The target is a SigE family RNA polymerase sigma factor from Propionibacteriales, possibly a single domain of it.

Target sequence: MNERQAATDRQFTDFVQSSRDKFSRMAVMLAGGRSQGEDLLQDALFKTYLAWGRIQPGLAGPYTRRTMVNLATDRWRRRRYEPVIGDEGDRHESLRWSQEYDTVDARDQIVRELAHLTPHERAMVVLRYYADLPEAQVAEELGVSVGTVKSTCSRALARLRPAASSGPIPAGA

Starting binder sequence: RSLRRRKFFFFFSLQFELYIDRGVSPPRARRRLYRFFLRNFAGDDDDFDDDDFDDFERRLFSRYRR

Structure prediction before any mutation:
Amino acid sequence: MNERQAATDRQFTDFVQSSRDKFSRMAVMLAGGRSQGEDLLQDALFKTYLAWGRIQPGLAGPYTRRTMVNLATDRWRRRRYEPVIGDEGDRHESLRWSQEYDTVDARDQIVRELAHLTPHERAMVVLRYYADLPEAQVAEELGVSVGTVKSTCSRALARLRPAASSGPIPAGA
Amino acid sequence: RSLRRRKFFFFFSLQFELYIDRGVSPPRARRRLYRFFLRNFAGDDDDFDDDDFDDFERRLFSRYRR
């Protein structure tokens, strides 16, 4: 009993340490914000931990991804009313404890553009391009048509490359 | 009751350690974990309550006040 739980805890720890950064980026994109993305990832990892013994070896990553998507779409359906609980209580000490390894440039741009989409639309884009799932699987997981996935993703890509009115037009970015 | 509580305690400890390792300040890491506690125990689960969280929080801070 203790040996089984210790093995689970060790395996889960190794999984989190090797994959947290990737899932952190995905969670921020799905949630449309850094704080909400952190909450989303934390909740998904907890569900993955509770299910660990039922997950086939090697499938914890796909399980965690699917869990994040499910939480994000369900959370948005009822969540839009969760209070914004800021961290104003920690108004100091960001100097030494600021995130010393945070990629701000690209992640902020993509997150900002995705925030204009609905939660379901964001999930479609993240599943297609970050999780690299086929359109048919995205449609199935989100309960939408393949045409909706195609049109939503096409529209999102157009927004990521602003028209001439906004600035340079990349030829193949 | 006791297995779920033990799993929650392990999970909270791991998340706190990972936050610290990533440069999140201890007060900020605590707030994130408390929000997690509220989301998952605000319903009516009596297996892990505010007293359990306070005890857990005290243990963590005694380890990382240095």

Every structure and binding outcome here comes from computation, not measurement.

## Mutant 1

Four replacements enter the starting binder, the first template: lysine 7 to arginine, arginine 22 to tyrosine, arginine 35 to tyrosine and arginine 39 to glutamine. In helix 1, Lys7 rests on target Tyr49 and Leu50, and Arg22 pairs with target Asp21. In helix 2, Arg35 and Arg39 form salt bridges to target Asp39, with Arg39 also reaching Asp43.

The prediction marks this as probably a much worse binder. No reliable binding arrangement emerges. Removing positive charges that face target carboxylates is a plausible cause.

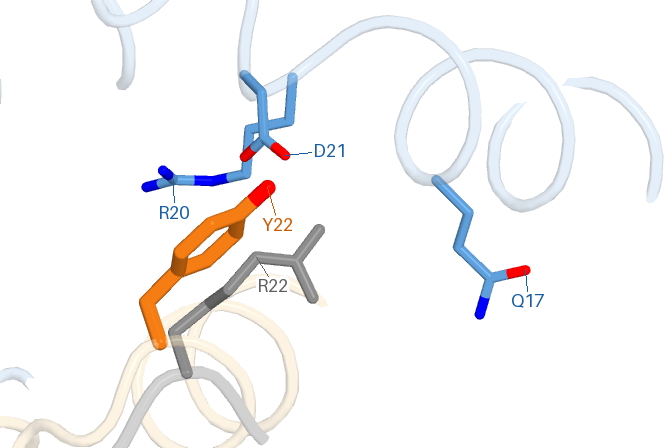
Binder arginine 22 (gray) to tyrosine (orange), laid onto the template's pose, with target Gln17, Arg20 and Asp21 (blue). Dashes in these pictures mark polar contacts in a single prediction; only those that persist from model to model count as bonds in the text.

## Mutant 2

The binder changes are leucine 3 to glutamate, arginine 28 to valine, aspartate 46 to glycine and serine 62 to arginine. Leu3 grazes target Gln5, and Arg28 brushes target Asp87, Asp90 and Ser94. The other two make no lasting contact.

Against the template, this mutant wins on predicted affinity, and all four replacements carry forward. Val28 settles against target Glu93, Glu3 still only grazes target Gln5, and binder Arg35 adds a hydrogen bond to target Ser35. These additions may help, but no replacement can be credited alone.

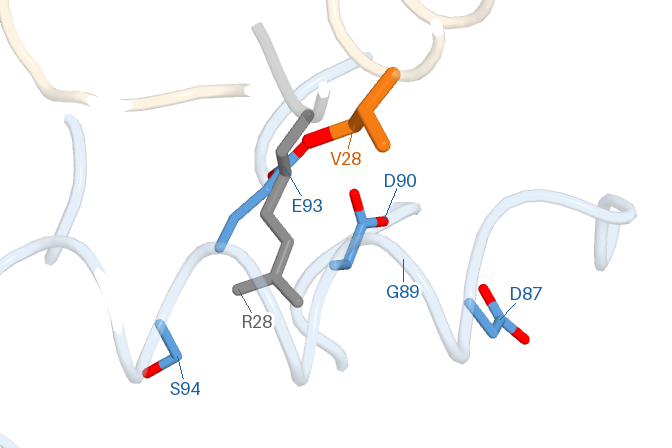
Binder arginine 28 to valine, with target Asp87, Asp90, Glu93 and Ser94.

## Mutant 3

This mutant takes phenylalanine 11 to leucine, arginine 22 to methionine and phenylalanine 41 to methionine. Binder Phe11 sits among target Phe12, Leu45, Phe46 and Tyr49. Arg22 pairs with target Asp21 but lies near the like-charged Arg20, and loop residue Phe41 touches target Phe46.

The predicted effect on binding is a reduction. Leu11 no longer reaches target Tyr49, Met41 only skims target Phe46, and Met22 trades the salt bridge for contact with target Trp97. Leucine may fill the largely aromatic patch less well than a ring does.

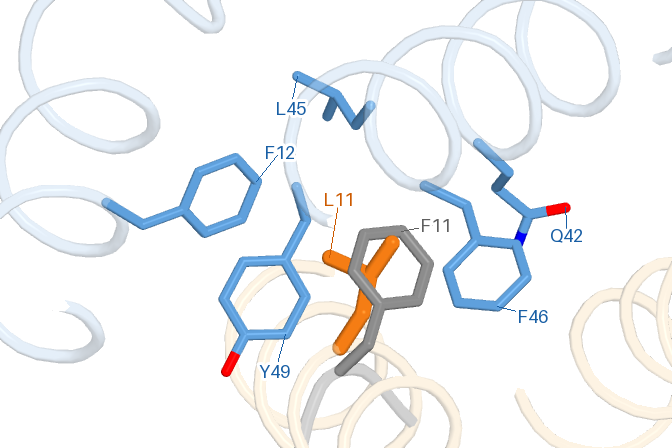
Binder phenylalanine 11 to leucine, with target Phe12, Leu45, Phe46 and Tyr49.

## Mutant 4

Helix 2 receives valine 28 to alanine, arginine 32 to glutamine, phenylalanine 36 to tyrosine and arginine 39 to glutamate. Val28 touches target Glu93, and Phe36 lies across target Gln42, Asp43 and Phe46. Arg32 pairs with target Glu38, and Arg39 with target Asp39 and Asp43.

When these replacements enter the template, modelled binding declines sharply. The binder shifts, and Glu39 faces target Asp39, negative against negative. Tyr36 hydrogen-bonds to target Gln42 and Asp43 but leaves Phe46, while Gln32 bonds to target Asp39. The new hydrogen bonds apparently cannot offset repulsion and lost salt bridges.

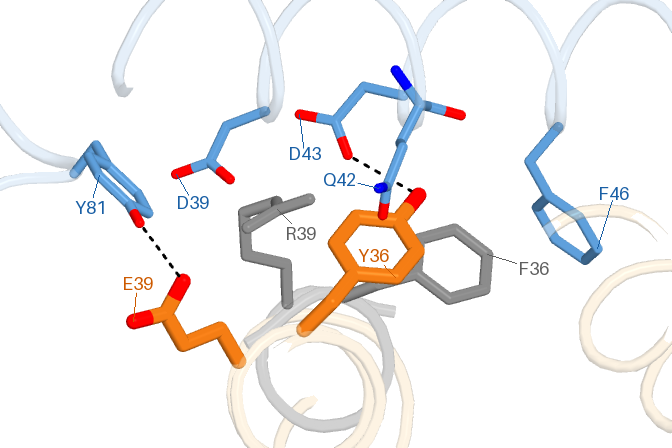
Binder arginine 39 to glutamate and phenylalanine 36 to tyrosine, with target Asp39, Gln42, Asp43 and Phe46.

## Mutant 5

The replacements are phenylalanine 11 to methionine, glycine 23 to aspartate, arginine 32 to glutamate and arginine 35 to leucine. Binder Phe11 occupies the patch around target Phe12, and Gly23 skims target Arg96 and Trp97. Arg32 and Arg35 pair with target Glu38 and Asp39, respectively.

The result for computed binding is a large loss relative to the template. The mutant cannot be placed with confidence. Helix 2 probably stops complementing the acidic surface once one arginine is reversed in charge and another neutralized.

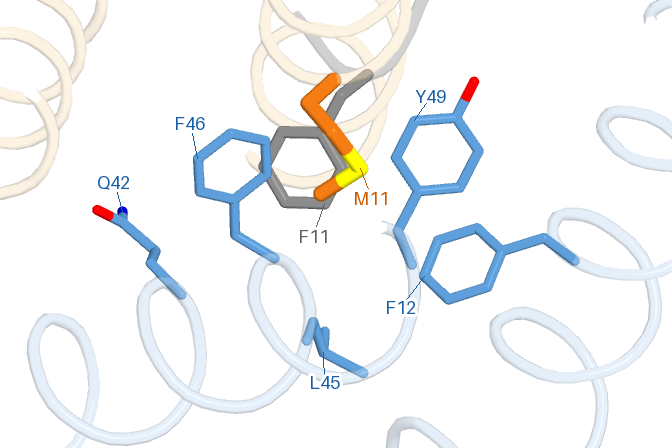
Binder phenylalanine 11 to methionine, with target Phe12, Leu45, Phe46 and Tyr49.

## Mutant 6

Here the binder takes glutamine 15 to methionine, arginine 22 to glutamate and phenylalanine 41 to alanine. Gln15 lightly touches target Arg20 and Leu45, Arg22 lies by target Arg20 and Asp21, and Phe41 leans on target Phe46.

Together, these push predicted binding upward, and the mutant becomes the template. Glu22 forms a salt bridge to target Arg20, though it now shares a charge with nearby Asp21. Met15 makes only light contact, Ala41 makes none that lasts, and the backbone of binder Arg32 gains a hydrogen bond to target Gln42. Switching salt-bridge partners may contribute, and the ring at position 41 appears dispensable.

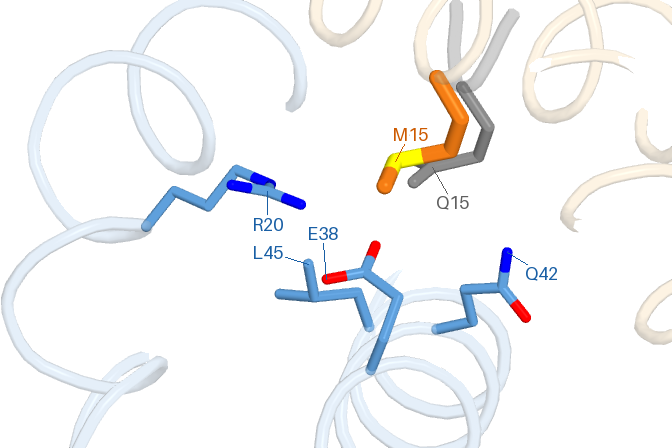
Binder glutamine 15 to methionine, with target Arg20, Glu38, Gln42 and Leu45.

## Mutant 7

Helix 2 takes arginine 31 to tyrosine, arginine 32 to histidine, arginine 35 to phenylalanine and arginine 39 to asparagine. Arg31 has no stable partner, while Arg32 lies against target Glu38. Arg35 and Arg39 pair with target Asp39, and Arg39 also engages target Gln42, Asp43 and Tyr81.

This is predicted to be a far weaker binder. Its position on the target is uncertain, plausibly because mostly neutral side chains offer the carboxylates no countercharge.

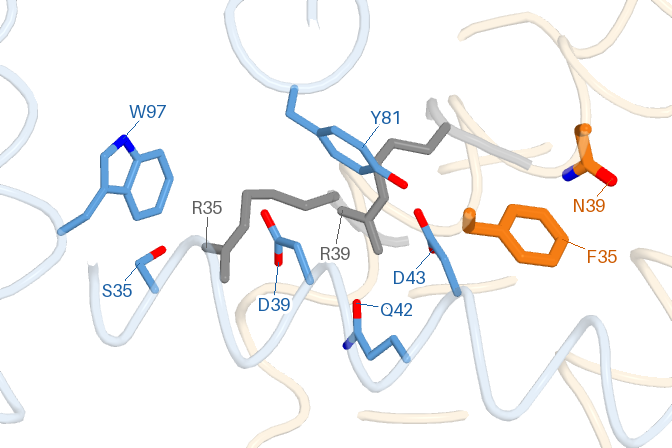
Binder arginine 39 to asparagine and arginine 35 to phenylalanine, laid onto the template's pose, with target Ser35, Asp39, Gln42 and Asp43.

## Mutant 8

Helix 1 receives glutamate 3 to serine, phenylalanine 10 to glutamate, methionine 15 to phenylalanine and glutamate 22 to aspartate. Phe10 rests on target Asp9 and Tyr49, and Glu22 pairs with target Arg20. Glu3 and Met15 touch the target only lightly.

Against the template, this mutant loses heavily on predicted affinity. No dependable pose results. Glu10 would put a carboxylate beside target Asp9, and the shorter Asp22 may struggle to reach target Arg20.

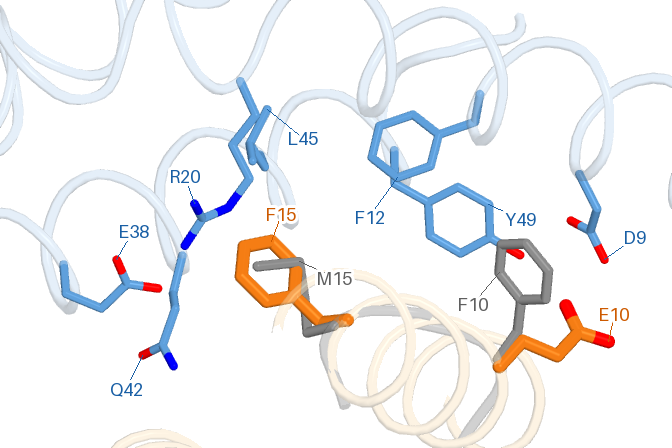
Binder phenylalanine 10 to glutamate and methionine 15 to phenylalanine, laid onto the template's pose, with target Asp9, Arg20, Leu45 and Tyr49.

## Mutant 9

The binder changes are arginine 6 to lysine, phenylalanine 10 to tryptophan, valine 28 to alanine and arginine 35 to lysine. Arg6 hydrogen-bonds to target Gln5, Phe10 covers target Asp9 and Tyr49, and Arg35 engages target Ser35 and Asp39. Val28 now lacks a regular partner.

The effect on modelled binding is a reduction. Trp10 keeps its neighbors and adds a hydrogen bond to target Asp9. Lys35 keeps the salt bridge but packs less closely, Lys6 lets go, and binder Asn40 loses its bond to target Asp43. Conserving charge may not preserve the contacts of arginine's broad guanidinium group.

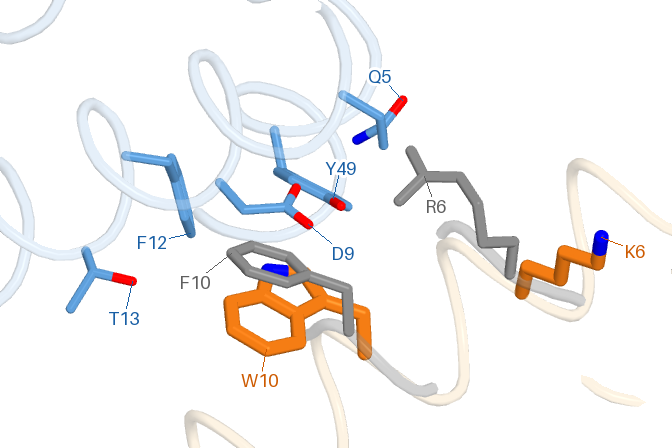
Binder phenylalanine 10 to tryptophan and arginine 6 to lysine, with target Gln5, Asp9 and Tyr49.

## Mutant 10

This mutant combines glutamate 3 to leucine, valine 24 to leucine, arginine 35 to leucine and phenylalanine 36 to glutamine. Binder Glu3 and Val24 are peripheral, Arg35 pairs with target Asp39, and Phe36 lies on target Gln42 and Phe46.

With these replacements in the template, predicted binding falls steeply. The binder moves, Leu35 finds no partner, and Gln36 bonds to target Gln42 and Asp43 while abandoning Phe46. As with tyrosine here, polar bonds seem a poor exchange for ring-to-ring contact, although the lost salt bridge could matter as much.

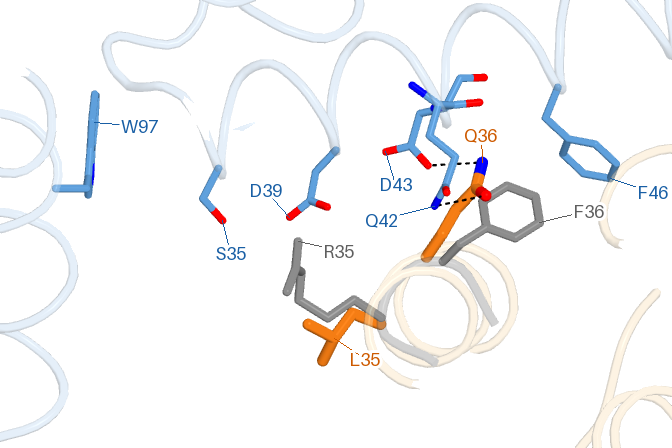
Binder phenylalanine 36 to glutamine and arginine 35 to leucine, with target Asp39, Gln42, Asp43 and Phe46.

## Mutant 11

The replacements are glutamate 3 to threonine, arginine 4 to leucine, phenylalanine 11 to tryptophan and valine 28 to histidine. Of these binder residues, only Phe11 is firmly engaged, against target Phe12, Gln42, Leu45 and Phe46.

For computed binding, the result is a large loss relative to the template. Trp11 keeps the same neighbors, while binder Asn40 comes off target Phe46. The larger ring may fit awkwardly, but the contacts do not explain so large a drop.

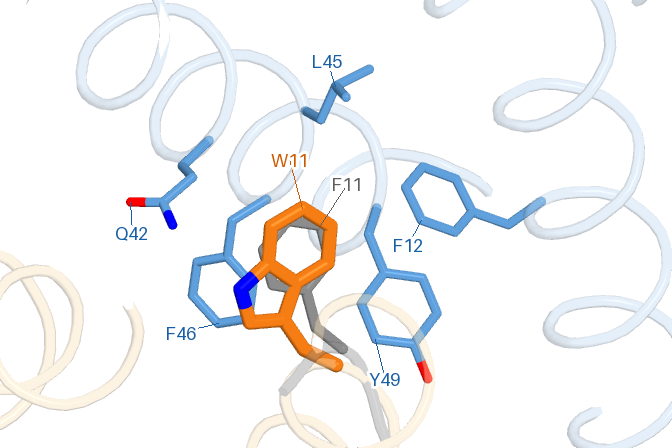
Binder phenylalanine 11 to tryptophan, with target Phe12, Gln42, Leu45 and Phe46.

## Mutant 12

The binder takes phenylalanine 10 to tryptophan, leucine 18 to asparagine, tyrosine 19 to lysine and valine 24 to tryptophan. Phe10 touches target Asp9 and Tyr49, Leu18 rests on target Arg20, and Tyr19 hydrogen-bonds to target Glu38 and Gln42. Val24 grazes target Tyr101.

The combination drives predicted binding far downward. No convincing complex emerges. Since Trp10 sat on the target in mutant 9, suspicion falls more on the other replacements, particularly the loss of Leu18's nonpolar surface and Tyr19's hydroxyl.

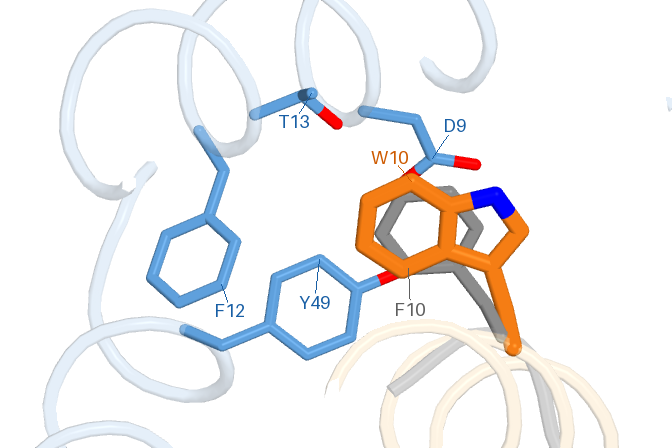
Binder phenylalanine 10 to tryptophan, with target Asp9, Phe12, Thr13 and Tyr49.

## Mutant 13

The changes are lysine 7 to arginine, isoleucine 20 to leucine, aspartate 49 to serine and arginine 65 to glycine. Only binder Lys7 holds a steady contact, lying on target Tyr49 and Leu50.

The prediction marks this as probably a better binder, and it becomes the template. Arg7 keeps the same partners and the other three stay clear of the target, so the contacts leave the gain unexplained. Arg7 is evidently tolerated, which suggests that mutant 1 suffered from its other replacements.

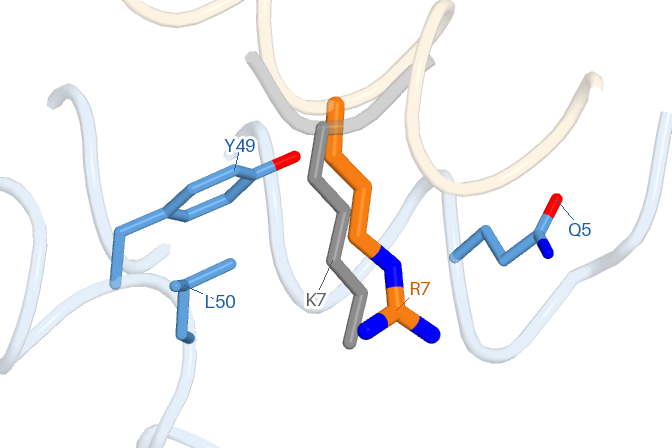
Binder lysine 7 to arginine, with target Gln5, Tyr49 and Leu50.

## Mutant 14

Helix 1 takes arginine 7 to phenylalanine, phenylalanine 11 to tryptophan and tyrosine 19 to alanine. Arg7 spans target Tyr49 and Leu50, and Phe11 fills the patch around target Phe12. Tyr19 lies on target Arg20 and hydrogen-bonds to target Glu38 and Gln42.

Against the template, the mutant loses badly on predicted affinity. Phe7 retains only target Tyr49, Trp11 keeps its neighbors, and Ala19 reaches nothing. Losing tyrosine's ring and hydroxyl is a likely cost, though Trp11 again accompanies a large drop.

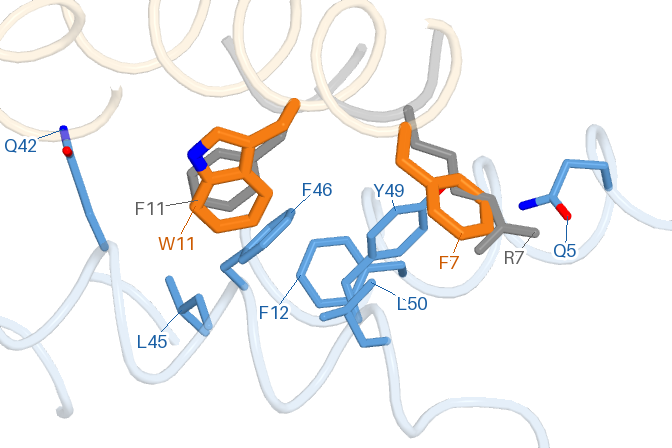
Binder phenylalanine 11 to tryptophan and arginine 7 to phenylalanine, with target Phe12, Phe46, Tyr49 and Leu50.

## Mutant 15

The replacements are arginine 6 to glutamine, phenylalanine 10 to methionine and phenylalanine 36 to leucine. Binder Arg6 now pairs with target Asp9, Phe10 covers target Asp9 and Tyr49, and Phe36 touches target Gln42 and Phe46.

The predicted effect on binding is a large reduction. Gln6 disengages, Met10 merely brushes its partners, and Leu36 misses target Phe46. Hydrophobicity alone seems insufficient where a flat ring made the contact, and the missing salt bridge may add to the loss.

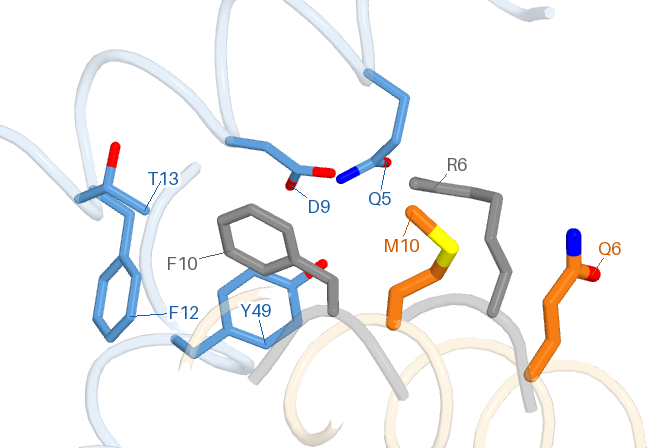
Binder phenylalanine 10 to methionine and arginine 6 to glutamine, with target Gln5, Asp9 and Tyr49.

## Mutant 16

This mutant carries arginine 7 to methionine, phenylalanine 8 to lysine, glutamate 22 to aspartate and leucine 33 to aspartate. Binder Arg7 lies on target Tyr49 and Leu50, Phe8 on target Phe46, and Leu33 just reaches target Gln42. Glu22 pairs with target Arg20.

Once these enter the template, modelled binding declines sharply. The pose is unresolved. Lys8 would set a charge against a nonpolar ring, and Asp33 may destabilize helix 2.

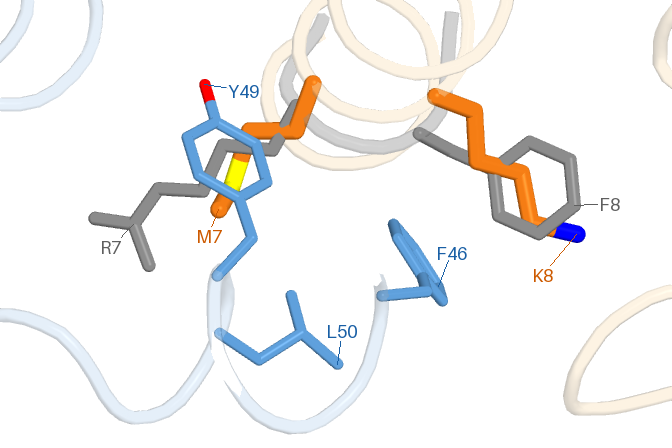
Binder arginine 7 to methionine and phenylalanine 8 to lysine, with target Phe46, Tyr49 and Leu50.

## Mutant 17

The binder receives glutamate 3 to asparagine, arginine 7 to leucine, phenylalanine 11 to methionine and arginine 31 to lysine. Glu3 now hydrogen-bonds to target Gln5, and Arg31 rests on target Trp97. Arg7 and Phe11 lie on the hydrophobic patch.

Computed binding shows a loss relative to the template. Leu7 keeps its partners, and Met11 exchanges target Gln42 for Tyr49. Asn3 and Lys31 disengage, and binder Arg6 loses its salt bridge to target Asp9. Weakened edge contacts may share the blame with the missing ring.

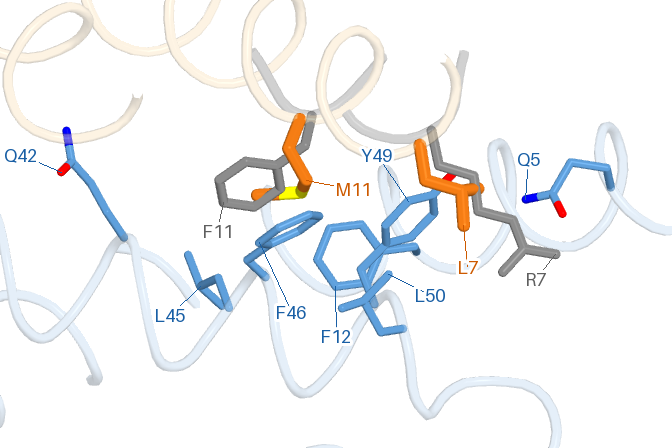
Binder phenylalanine 11 to methionine and arginine 7 to leucine, with target Phe12, Gln42, Tyr49 and Leu50.

## Mutant 18

The changes are methionine 15 to arginine, leucine 18 to glutamine and valine 28 to isoleucine. In the current template, binder Met15 touches target Leu45, Leu18 touches target Val16, and Val28 skims target Trp97.

These push predicted binding steeply downward. Arg15 gains a salt bridge to target Glu38 and a hydrogen bond to Gln42, and Gln18 moves onto target Arg20. Both leave their nonpolar partners, which the new polar bonds apparently cannot make up for.

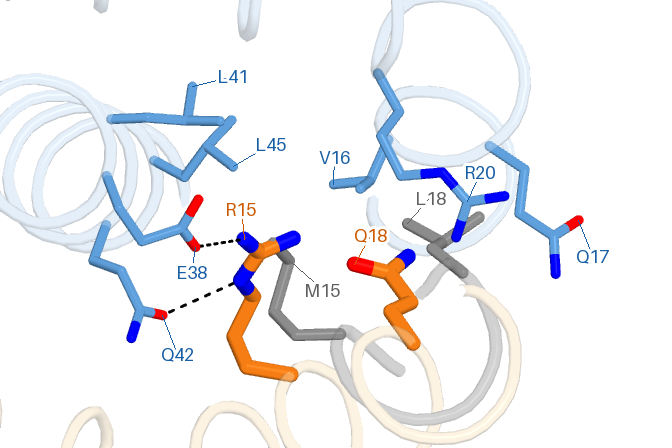
Binder methionine 15 to arginine and leucine 18 to glutamine, with target Val16, Arg20, Glu38, Gln42 and Leu45.

## Mutant 19

The replacements are phenylalanine 11 to methionine, serine 25 to histidine and arginine 31 to lysine. Binder Phe11 contacts target Phe12, Gln42, Leu45 and Phe46, Arg31 lies on target Trp97, and loop residue Ser25 has no steady partner.

This is predicted to be a worse binder. Met11 again exchanges target Gln42 for Tyr49, Lys31 pairs with target Asp90, and binder Asn40 loses its bond to target Asp43. Met11 and Lys31, shared with mutant 17, are the likely causes but cannot be separated.

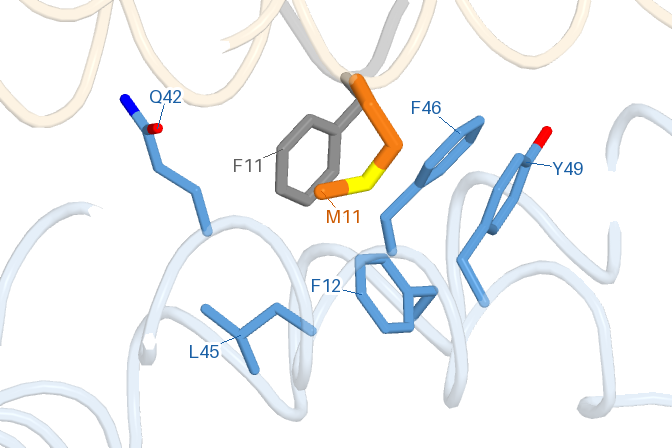
Binder phenylalanine 11 to methionine, with target Phe12, Gln42, Leu45, Phe46 and Tyr49.

## The resulting design

The best design is mutant 13, which also inherits the replacements of mutants 2 and 6. It is predicted to bind far better than the starting design, with a confidently modelled interface.

Final binder sequence: RSERRRRFFFFFSLMFELYLDEGVSPPVARRRLYRFFLRNAAGDDGDFSDDDFDDFERRLFRRYGR

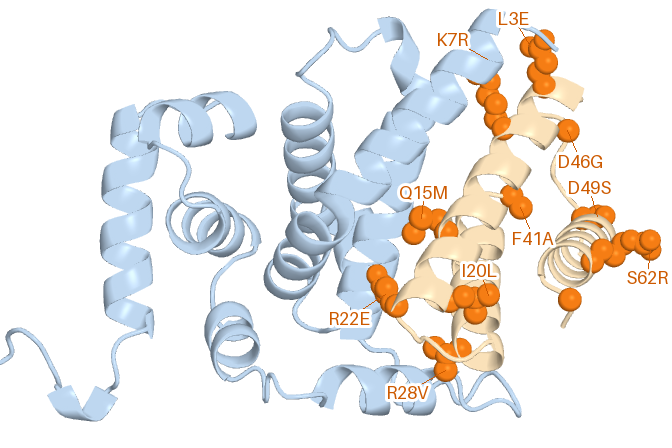
The final complex, with the target pale blue, the binder pale orange and side chains that differ from the start as orange spheres.

## What the predictions favor

Because replacements always come in groups, these preferences are inferences. The predictions favor phenylalanine at binder positions 8, 10, 11 and 36, against the largely aromatic surface of target Phe12, Leu45, Phe46 and Tyr49. Binder Arg7, Leu14, Met15 and Leu18 extend that packing, and Tyr19 supplies both a ring and hydrogen bonds to target Glu38 and Gln42.

On helix 2, they favor arginine at binder positions 32, 35 and 39, facing target Glu38, Asp39 and Asp43. At the edges, binder Arg6 suits target Asp9, Glu22 suits target Arg20, and Arg31 rests on target Trp97.

They disfavor neutralizing or reversing the helix 2 arginines, making binder Phe11 smaller or larger, and trading nonpolar packing for polar bonds, even when the trade creates a new salt bridge.